# Mutating a nanobody against the bacterial ribonuclease P protein

The surface this nanobody covers on the bacterial ribonuclease P protein component is a partly hydrophobic patch of β-sheet, bordered by helix ends and loops, one of them acidic. All structures and binding effects here are computed, not measured.

Target sequence: MKRKFRLRKSTEFQRVRRYGSSFAHPLIVLLALPNEQEFSRFGIAAGRSLGNAVHRNRAKRLMRAALQPLFRHVAPGWDVLLIARKPLLGASFPQIQSALSELSTRAKILTNAR

Starting nanobody: QVKLQQSGGGLVQPGGSLRLSCAASESISNALRLGWYRQAPGNQRELVATITGGGKLNYADSVKGRFTISRDNAKNTVYLQMNNLEPGDTAVYYCNLIFQPSRNSLDNYWGQGTQVTVSS

Structure prediction before any mutation:
């Protein structure tokens, strides 16, 4: 994912955490907030509750892989933060994909949701 | 549920002007963001112009100085004034209204789309 499509600065993550709308699934929390860019940006987080760095990095990789097929279907102008929850590490990849698809639909950020 | 009715648009020669309107069935005064997007055949939908609830304006670089977004809260209507139109502006234009009724919900409404064709 190109650098311009990433939430990078801590202030950007904090803005989405504070003001974004939150949609929870047992595996993932999705936060969404309109931005002032011509494109959408994505951030991925895994908290210390998931375990050590190996566990956290695996959770992030799984979420990035699940995001890939949805990336182009997200309408422009959204800041999206995906937060892994501990049960994600025990889920199959299709379950993670389904969770992300469900959350994106509930958040109404997809272009084909009209 | 908010319904959006778009009007304006059509066929225009290069250098011409059009004004797009988007009338909402409910108040727009509490919207988190109001905007116009466009999509040409074979392309992804792209941002054209937005107004935040705080009044901050954003324009795509390709339309700066030529397009103006505005709103009339009394008429629940968002406008896009398009001046000095170019063939590259040919697309279906969509209005978009976003509301955040709570920290656990987003309402994201799209208009039906209106065709703008700039032809020499």
């Amino acid at each position: 994912m190109k650098r311009k499509f990433r939430l990078r600065k801590s202030t950007e993550f904090q803005r989405v955490r504070r003001y974004g709308s939150s949609f929870a699934h047992p595996l993932i929390v999705l936060l969404a907030l309109p931005n002032e860019q011509e494109f959408s940006r994505f951030g991925i987080a895994a908290g210390r509750s998931l375990g050590n760095a190996v566990h956290r990095n695996r959770a992030k990789r799984l979420m990035r892989a699940a995001l890939q097929p949805l990336f182009r279907h997200v309408a422009p102008g959204w800041d999206v933060l995906l937060i892994a929850r501990k049960p994600l590490l025990g889920a199959s990849f299709p379950q993670i994909q389904s969770a992300l698809s469900e959350l994106s639909t509930r958040a109404k950020i997809l272009t084909n949701a009209r | 549920q908010v319904k959006l009715q778009q009007s304006g648009g059509g066929l225009v020669q290069p250098g011409g002007s059009l004004r797009l309107s988007c009338a909402a069935s409910e108040s727009i005064s509490n919207a988190l963001r109001l905007g116009w997007y466009r999509q040409a055949p074979g392309n992804q939908r792209e941002l054209v112009a937005t107004i935040t609830g705080g009044g901050k304006l954003n324009y795509a670089d390709s339309v700066k100085g030529r397009f103006t977004i505005s709103r009339d809260n009394a008429k629940n209507t968002v406008y896009l004034q398009m001046n000095n139109l170019e063939p590259g502006d040919t697309a279906v234009y969509y209005c978009n209204l976003i509301f955040q009724p709570s920290r656990n919900s987003l309402d994201n409404y799209w208009g039906q789309g209106t065709q703008v064709t700039v032809s020499s």

Numbering runs sequentially along each chain rather than by an antibody scheme. Mutations are always in the binder, and each variant is built on the best design so far, called the reference.

## T52R and Y59N

In CDR2, T52 rests against target E36, while Y59 grazes target E38. With these mutations, interaction with the target is predicted to be favoured, and the variant becomes the reference. R52 adds a salt bridge to target E36 and a hydrogen bond to the target's P34 backbone, while N59 stays peripheral. Charge pairing may help, but neither mutation is tested alone.

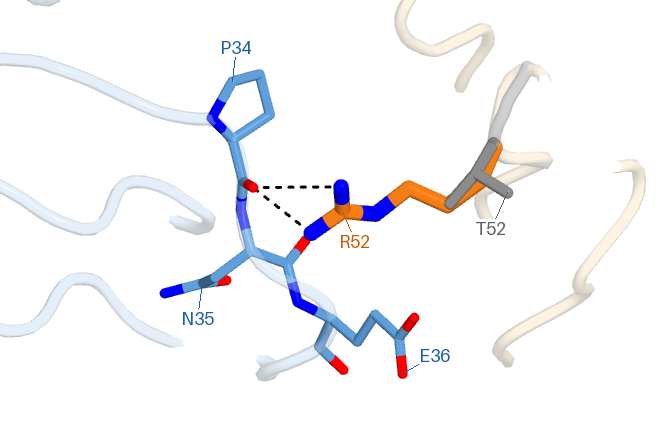
T52R beside target P34, N35 and E36, with the old side chain gray, the new one orange and target residues blue. These views use one predicted model apiece and draw its polar contacts as dashes; the text counts only contacts that most of the models share.

## R52T and N104G

R52 holds target P34 and E36, and N104 in CDR3 brushes target S22 and F23. The model suggests that this variant binds far less strongly than the reference. No reliable pose emerges. Since the starting design docks with T52, a glycine loosening CDR3 may contribute.

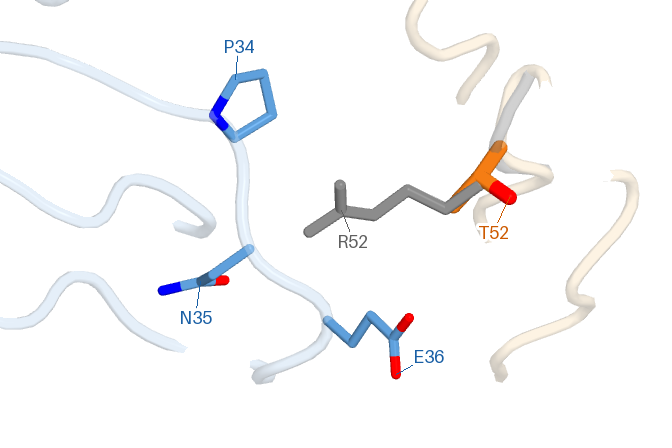
R52T near target P34, N35 and E36, with the variant laid onto the earlier design's pose.

## Q100R and L106F

In CDR3, Q100 hydrogen-bonds to target Y19 and S21, while L106 lies against target S21, F23 and W78. Predicted engagement intensifies greatly, and both mutations carry forward. R100 keeps the same hydrogen-bond partners, and F106 covers target S21, A32, P34 and W78. Framework R45 also gains target T111 and N112. The larger ring plausibly fills the hydrophobic patch better, though R100 may share the credit.

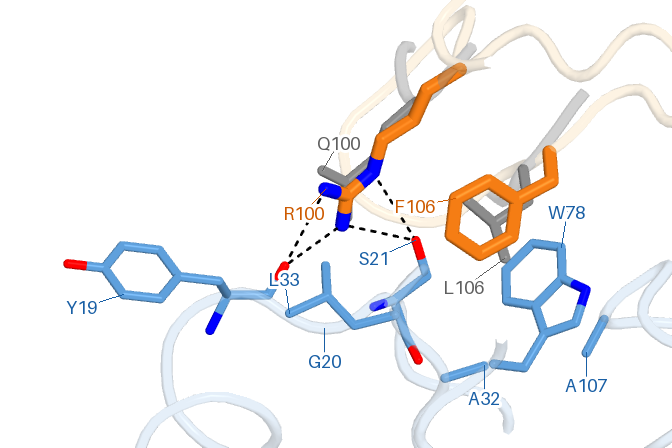
L106F and Q100R among target Y19, S21, A32 and W78.

## N104S and F106N

N104 now bonds to the backbone of target S22, and F106 covers the patch around target W78. Interaction is expected to be strongly disfavoured. The model cannot place this variant with confidence. A small polar amide is probably a poor substitute for the ring, although N104S could also matter.

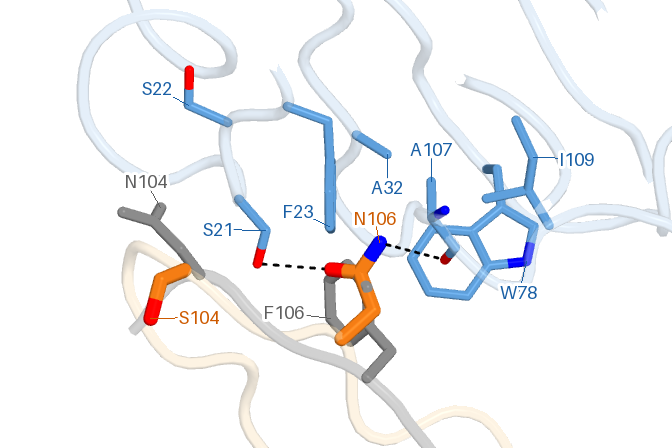
F106N and N104S with target S21, S22, F23 and W78.

## R33K and N104T

R33 in CDR1 hydrogen-bonds to the target backbone at N35 and G77, as N104 does at S22. This variant appears, in the model, to bind much less strongly. K33 only skims those partners, and T104 makes a backbone bond to target S21. Lysine keeps the charge, so arginine's ability to bridge two carbonyls may be what is missing.

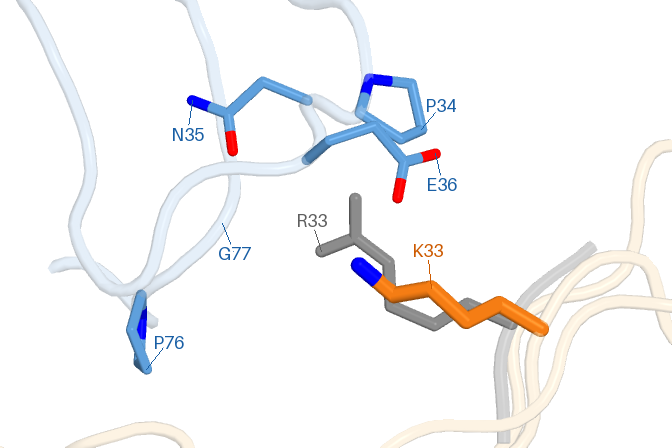
R33K facing target N35, P76 and G77.

## K56I and N59Q

K56 in CDR2 forms a salt bridge with target E36, and N59 hardly reaches target E38. Computed engagement persists essentially unchanged, so the reference stays. I56 has no lasting contact and Q59 remains marginal. The bridge seems dispensable, as surface ion pairs competing with water often are.

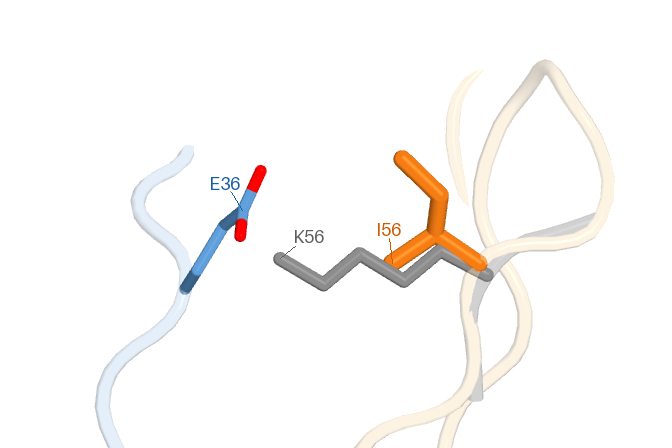
K56I next to target E36.

## L32V and R103S

L32 in CDR1 leans on target P34, while R103 in CDR3 bonds to the target backbone at R18 and Y19. Under this variant, interaction is predicted to be heavily disfavoured. Neither replacement keeps a stable contact. Both are probably too short to reach, and their costs cannot be separated.

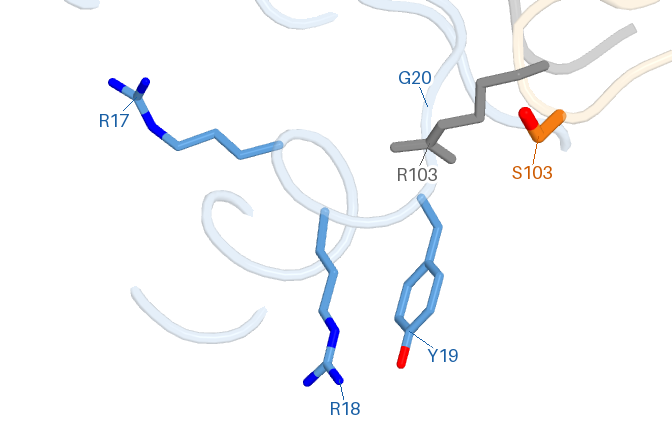
R103S beside target R17, R18, Y19 and G20.

## R52S and I98L

R52 pairs with target E36, and I98 in CDR3 touches target W78. The prediction is that this variant binds more strongly, making it the new reference. S52 lets go of the target, while L98 reaches both P34 and W78 there. Leucine's different branching may suit this patch, and the salt bridge from position 52 is apparently not essential.

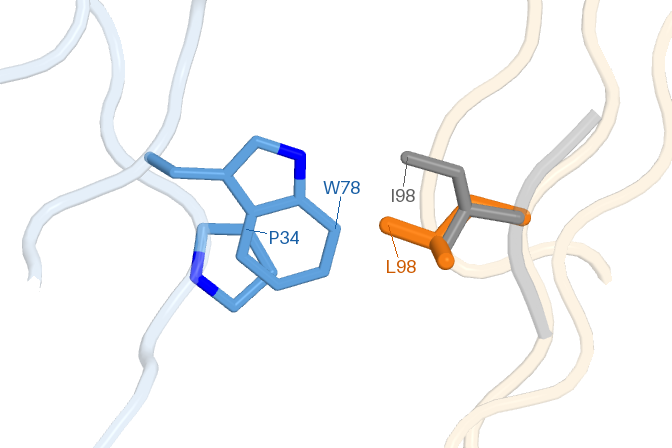
I98L against target P34 and W78.

## N59R and F106V

N59 sits at the fringe of target E38, whereas F106 now spans target S21, F23, A32, P34, W78 and K108. Modelled engagement wanes sharply. V106 retains only target K108, and R59 finds no salt bridge. Uncovering the hydrophobic patch is the likely cost.

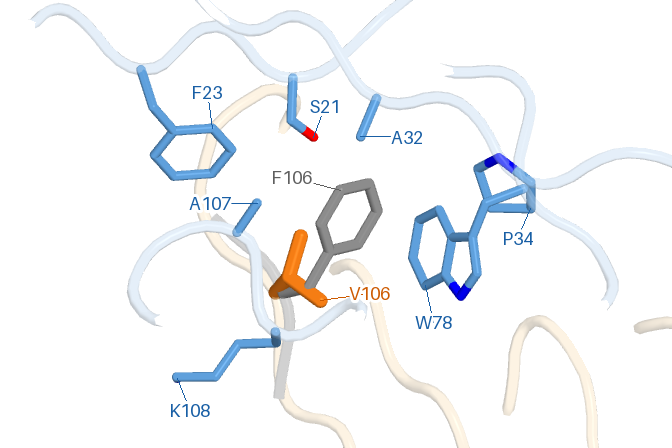
F106V over target F23, A32, P34, W78 and K108.

## N59T and F106V

The same positions change, with threonine replacing N59 near target E38 and valine replacing the ring on target W78. Interaction is expected to be strongly disfavoured. T59 remains peripheral, and V106 again holds only target K108. Similar losses with different residues at 59 point toward the valine, which is hydrophobic but probably too small.

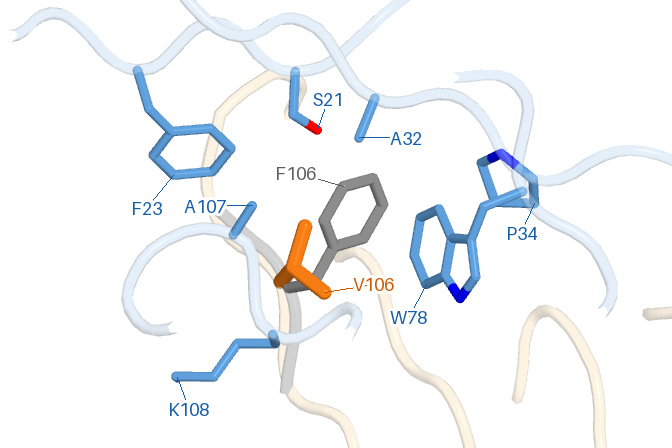
F106V with target S21, F23, W78 and K108.

## R100N and R103T

R100 bonds to target Y19 and S21, while R103 bonds to the target's R18 backbone and lies on Y19. By computation, this variant seems to bind far less strongly. It has no dependable pose. Shorter side chains may fail to reach the carbonyls at the end of this target helix.

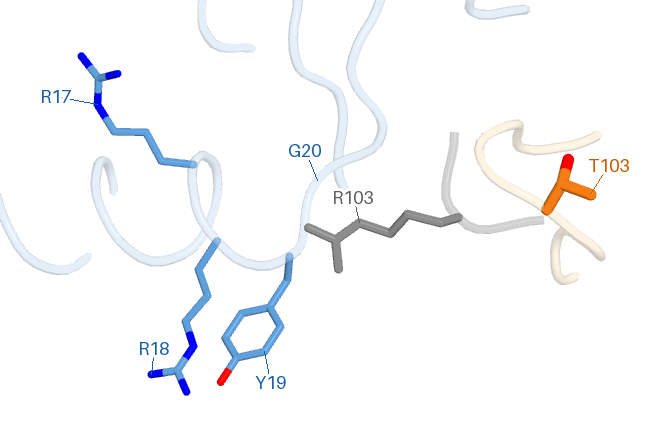
R103T near target R17, R18, Y19 and G20.

## R103H and N108Y

R103 grips the target helix at R18 and Y19, and N108 in CDR3 bonds to the backbone of target K108. Predicted engagement falls steeply. Without a trustworthy pose, contacts cannot explain the result, though histidine's shorter reach and tyrosine's bulk are both candidates.

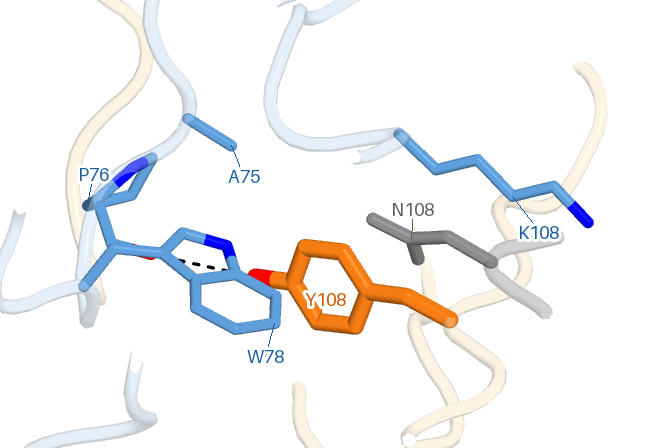
N108Y among target A75, P76, W78 and K108.

## R103Y and F106L

R103 meets target R18 and Y19, and F106 covers the sheet around target W78. With this pair, modelled interaction is heavily disfavoured. No convincing complex is found. Earlier designs dock with L106, so losing the arginine probably compounds any cost of removing the ring.

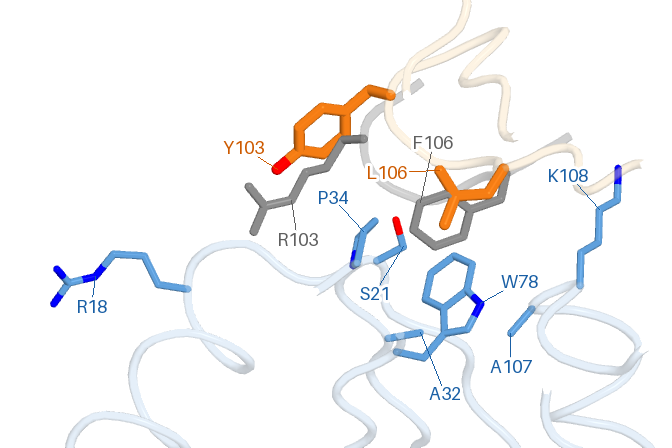
F106L and R103Y with target R18, S21, P34 and W78.

## R33I and L98V

R33 bridges the target backbone at N35 and G77, and L98 nestles against target P34 and W78. This variant is predicted to bind much less strongly than the reference. I33 touches target E36 instead, and V98 keeps only target W78. Isoleucine's side chain cannot donate hydrogen bonds and valine is shorter than leucine, so both may contribute.

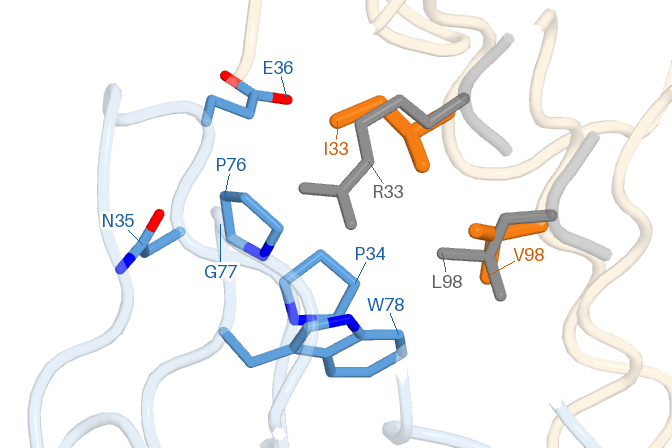
R33I and L98V around target P34, N35, G77 and W78.

## R103S and D107A

R103 engages target R18, Y19 and S21, while D107 in CDR3 just brushes target K108. Computed engagement weakens greatly. S103 keeps only the backbone bond to target S21, and A107 has no steady partner. Releasing the helix end looks like the larger loss, given how little D107 touches.

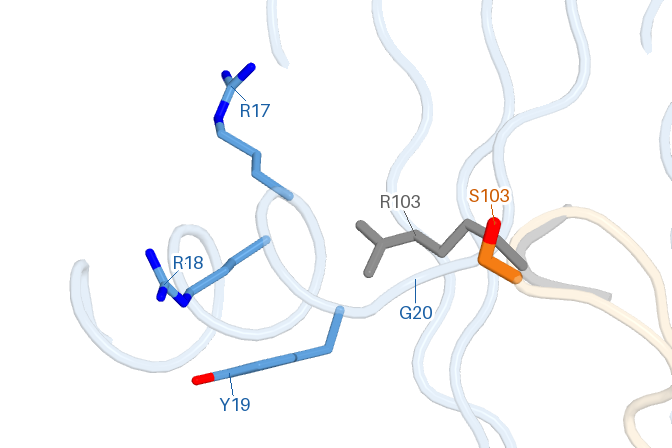
R103S alongside target R17, R18, Y19 and G20.

## R100K and R103Y

Together, these arginines hydrogen-bond to target R18, Y19 and S21. Under this variant, interaction is predicted to be strongly disfavoured. K100 makes no persistent contact, and Y103 merely grazes target R18 and Y19. Neither charge nor bulk seems to replace arginine's spread of hydrogen-bond donors.

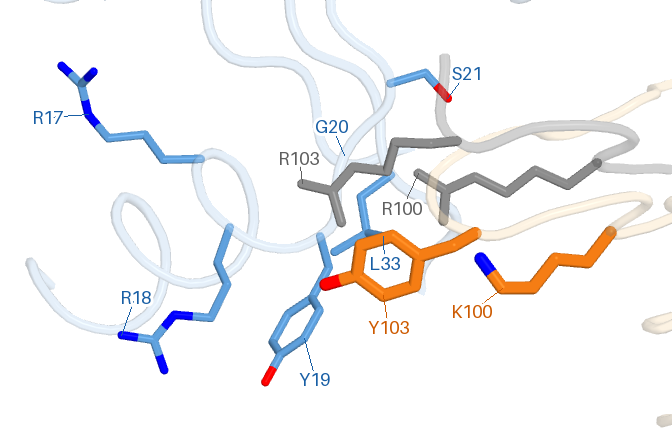
R103Y and R100K by target R18, Y19, G20 and S21.

## L32V and L98M

Both leucines rest on target P34, and L98 also meets target W78. The model suggests far weaker binding. M98 preserves both contacts, but V32 loses its hold, and binder R33 drops its bond to target N35. Shortening residue 32 may unsettle CDR1, though methionine could also fit less well.

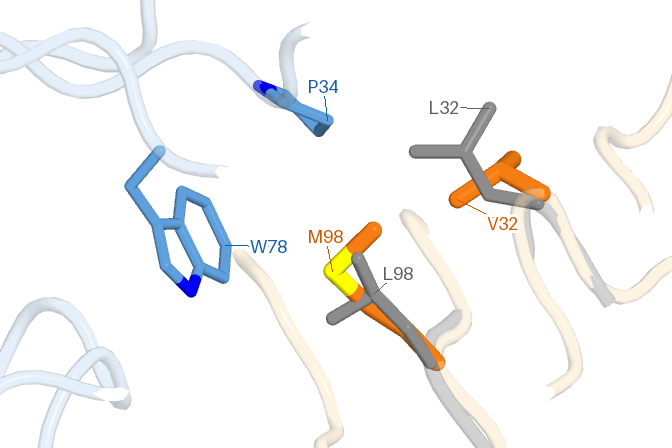
L98M and L32V against target P34 and W78.

## N58G and L98Q

N58 in CDR2 bonds to the backbone of target E36, and L98 sits on target P34 and W78. Expected engagement wanes drastically. The pose is too uncertain to read. Glycine removes a hydrogen-bonding side chain and glutamine brings polarity to a nonpolar spot, so either could be responsible.

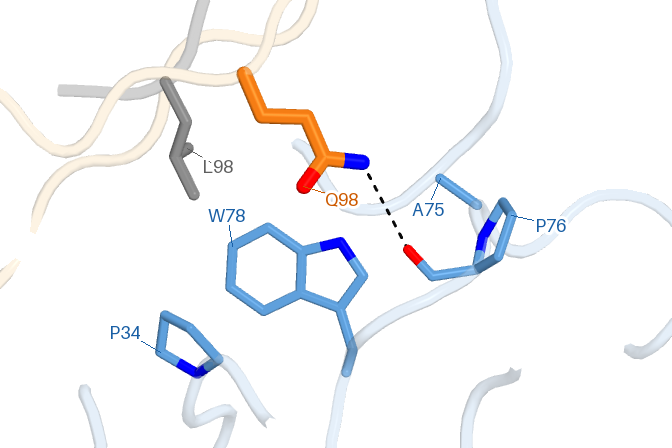
L98Q near target P34, A75, P76 and W78.

## The resulting design

The best design overall is the R52S and I98L variant. Relative to the start it carries T52S, Y59N, I98L, Q100R and L106F, and it is predicted to bind far better, with a confidently modelled interface.

Final sequence: QVKLQQSGGGLVQPGGSLRLSCAASESISNALRLGWYRQAPGNQRELVATISGGGKLNNADSVKGRFTISRDNAKNTVYLQMNNLEPGDTAVYYCNLLFRPSRNSFDNYWGQGTQVTVSS

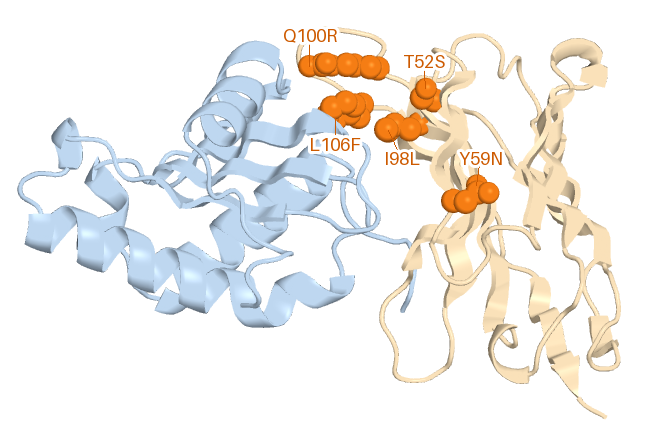
The final complex, with the target pale blue, the binder pale orange and side chains that differ from the start as orange spheres.

## What this target wants from a binder

Because the mutations come in pairs, preferences at single positions are inferences. The predictions favour hydrophobic cover over target P34 and W78, supplied by a large aromatic ring at binder position 106 and leucines at 98 and 32.

Around that core, they favour long hydrogen-bond donors directed at the target backbone. Binder R33 reaches target N35 and G77, while binder R100 and R103 hold the helix end at target R18 and Y19. Individual salt bridges to target E36 appear optional, and binder position 59 makes little contact.

The changes to avoid, on these predictions, are shrinking the hydrophobic residues, making them polar, or replacing those three arginines, even with lysine.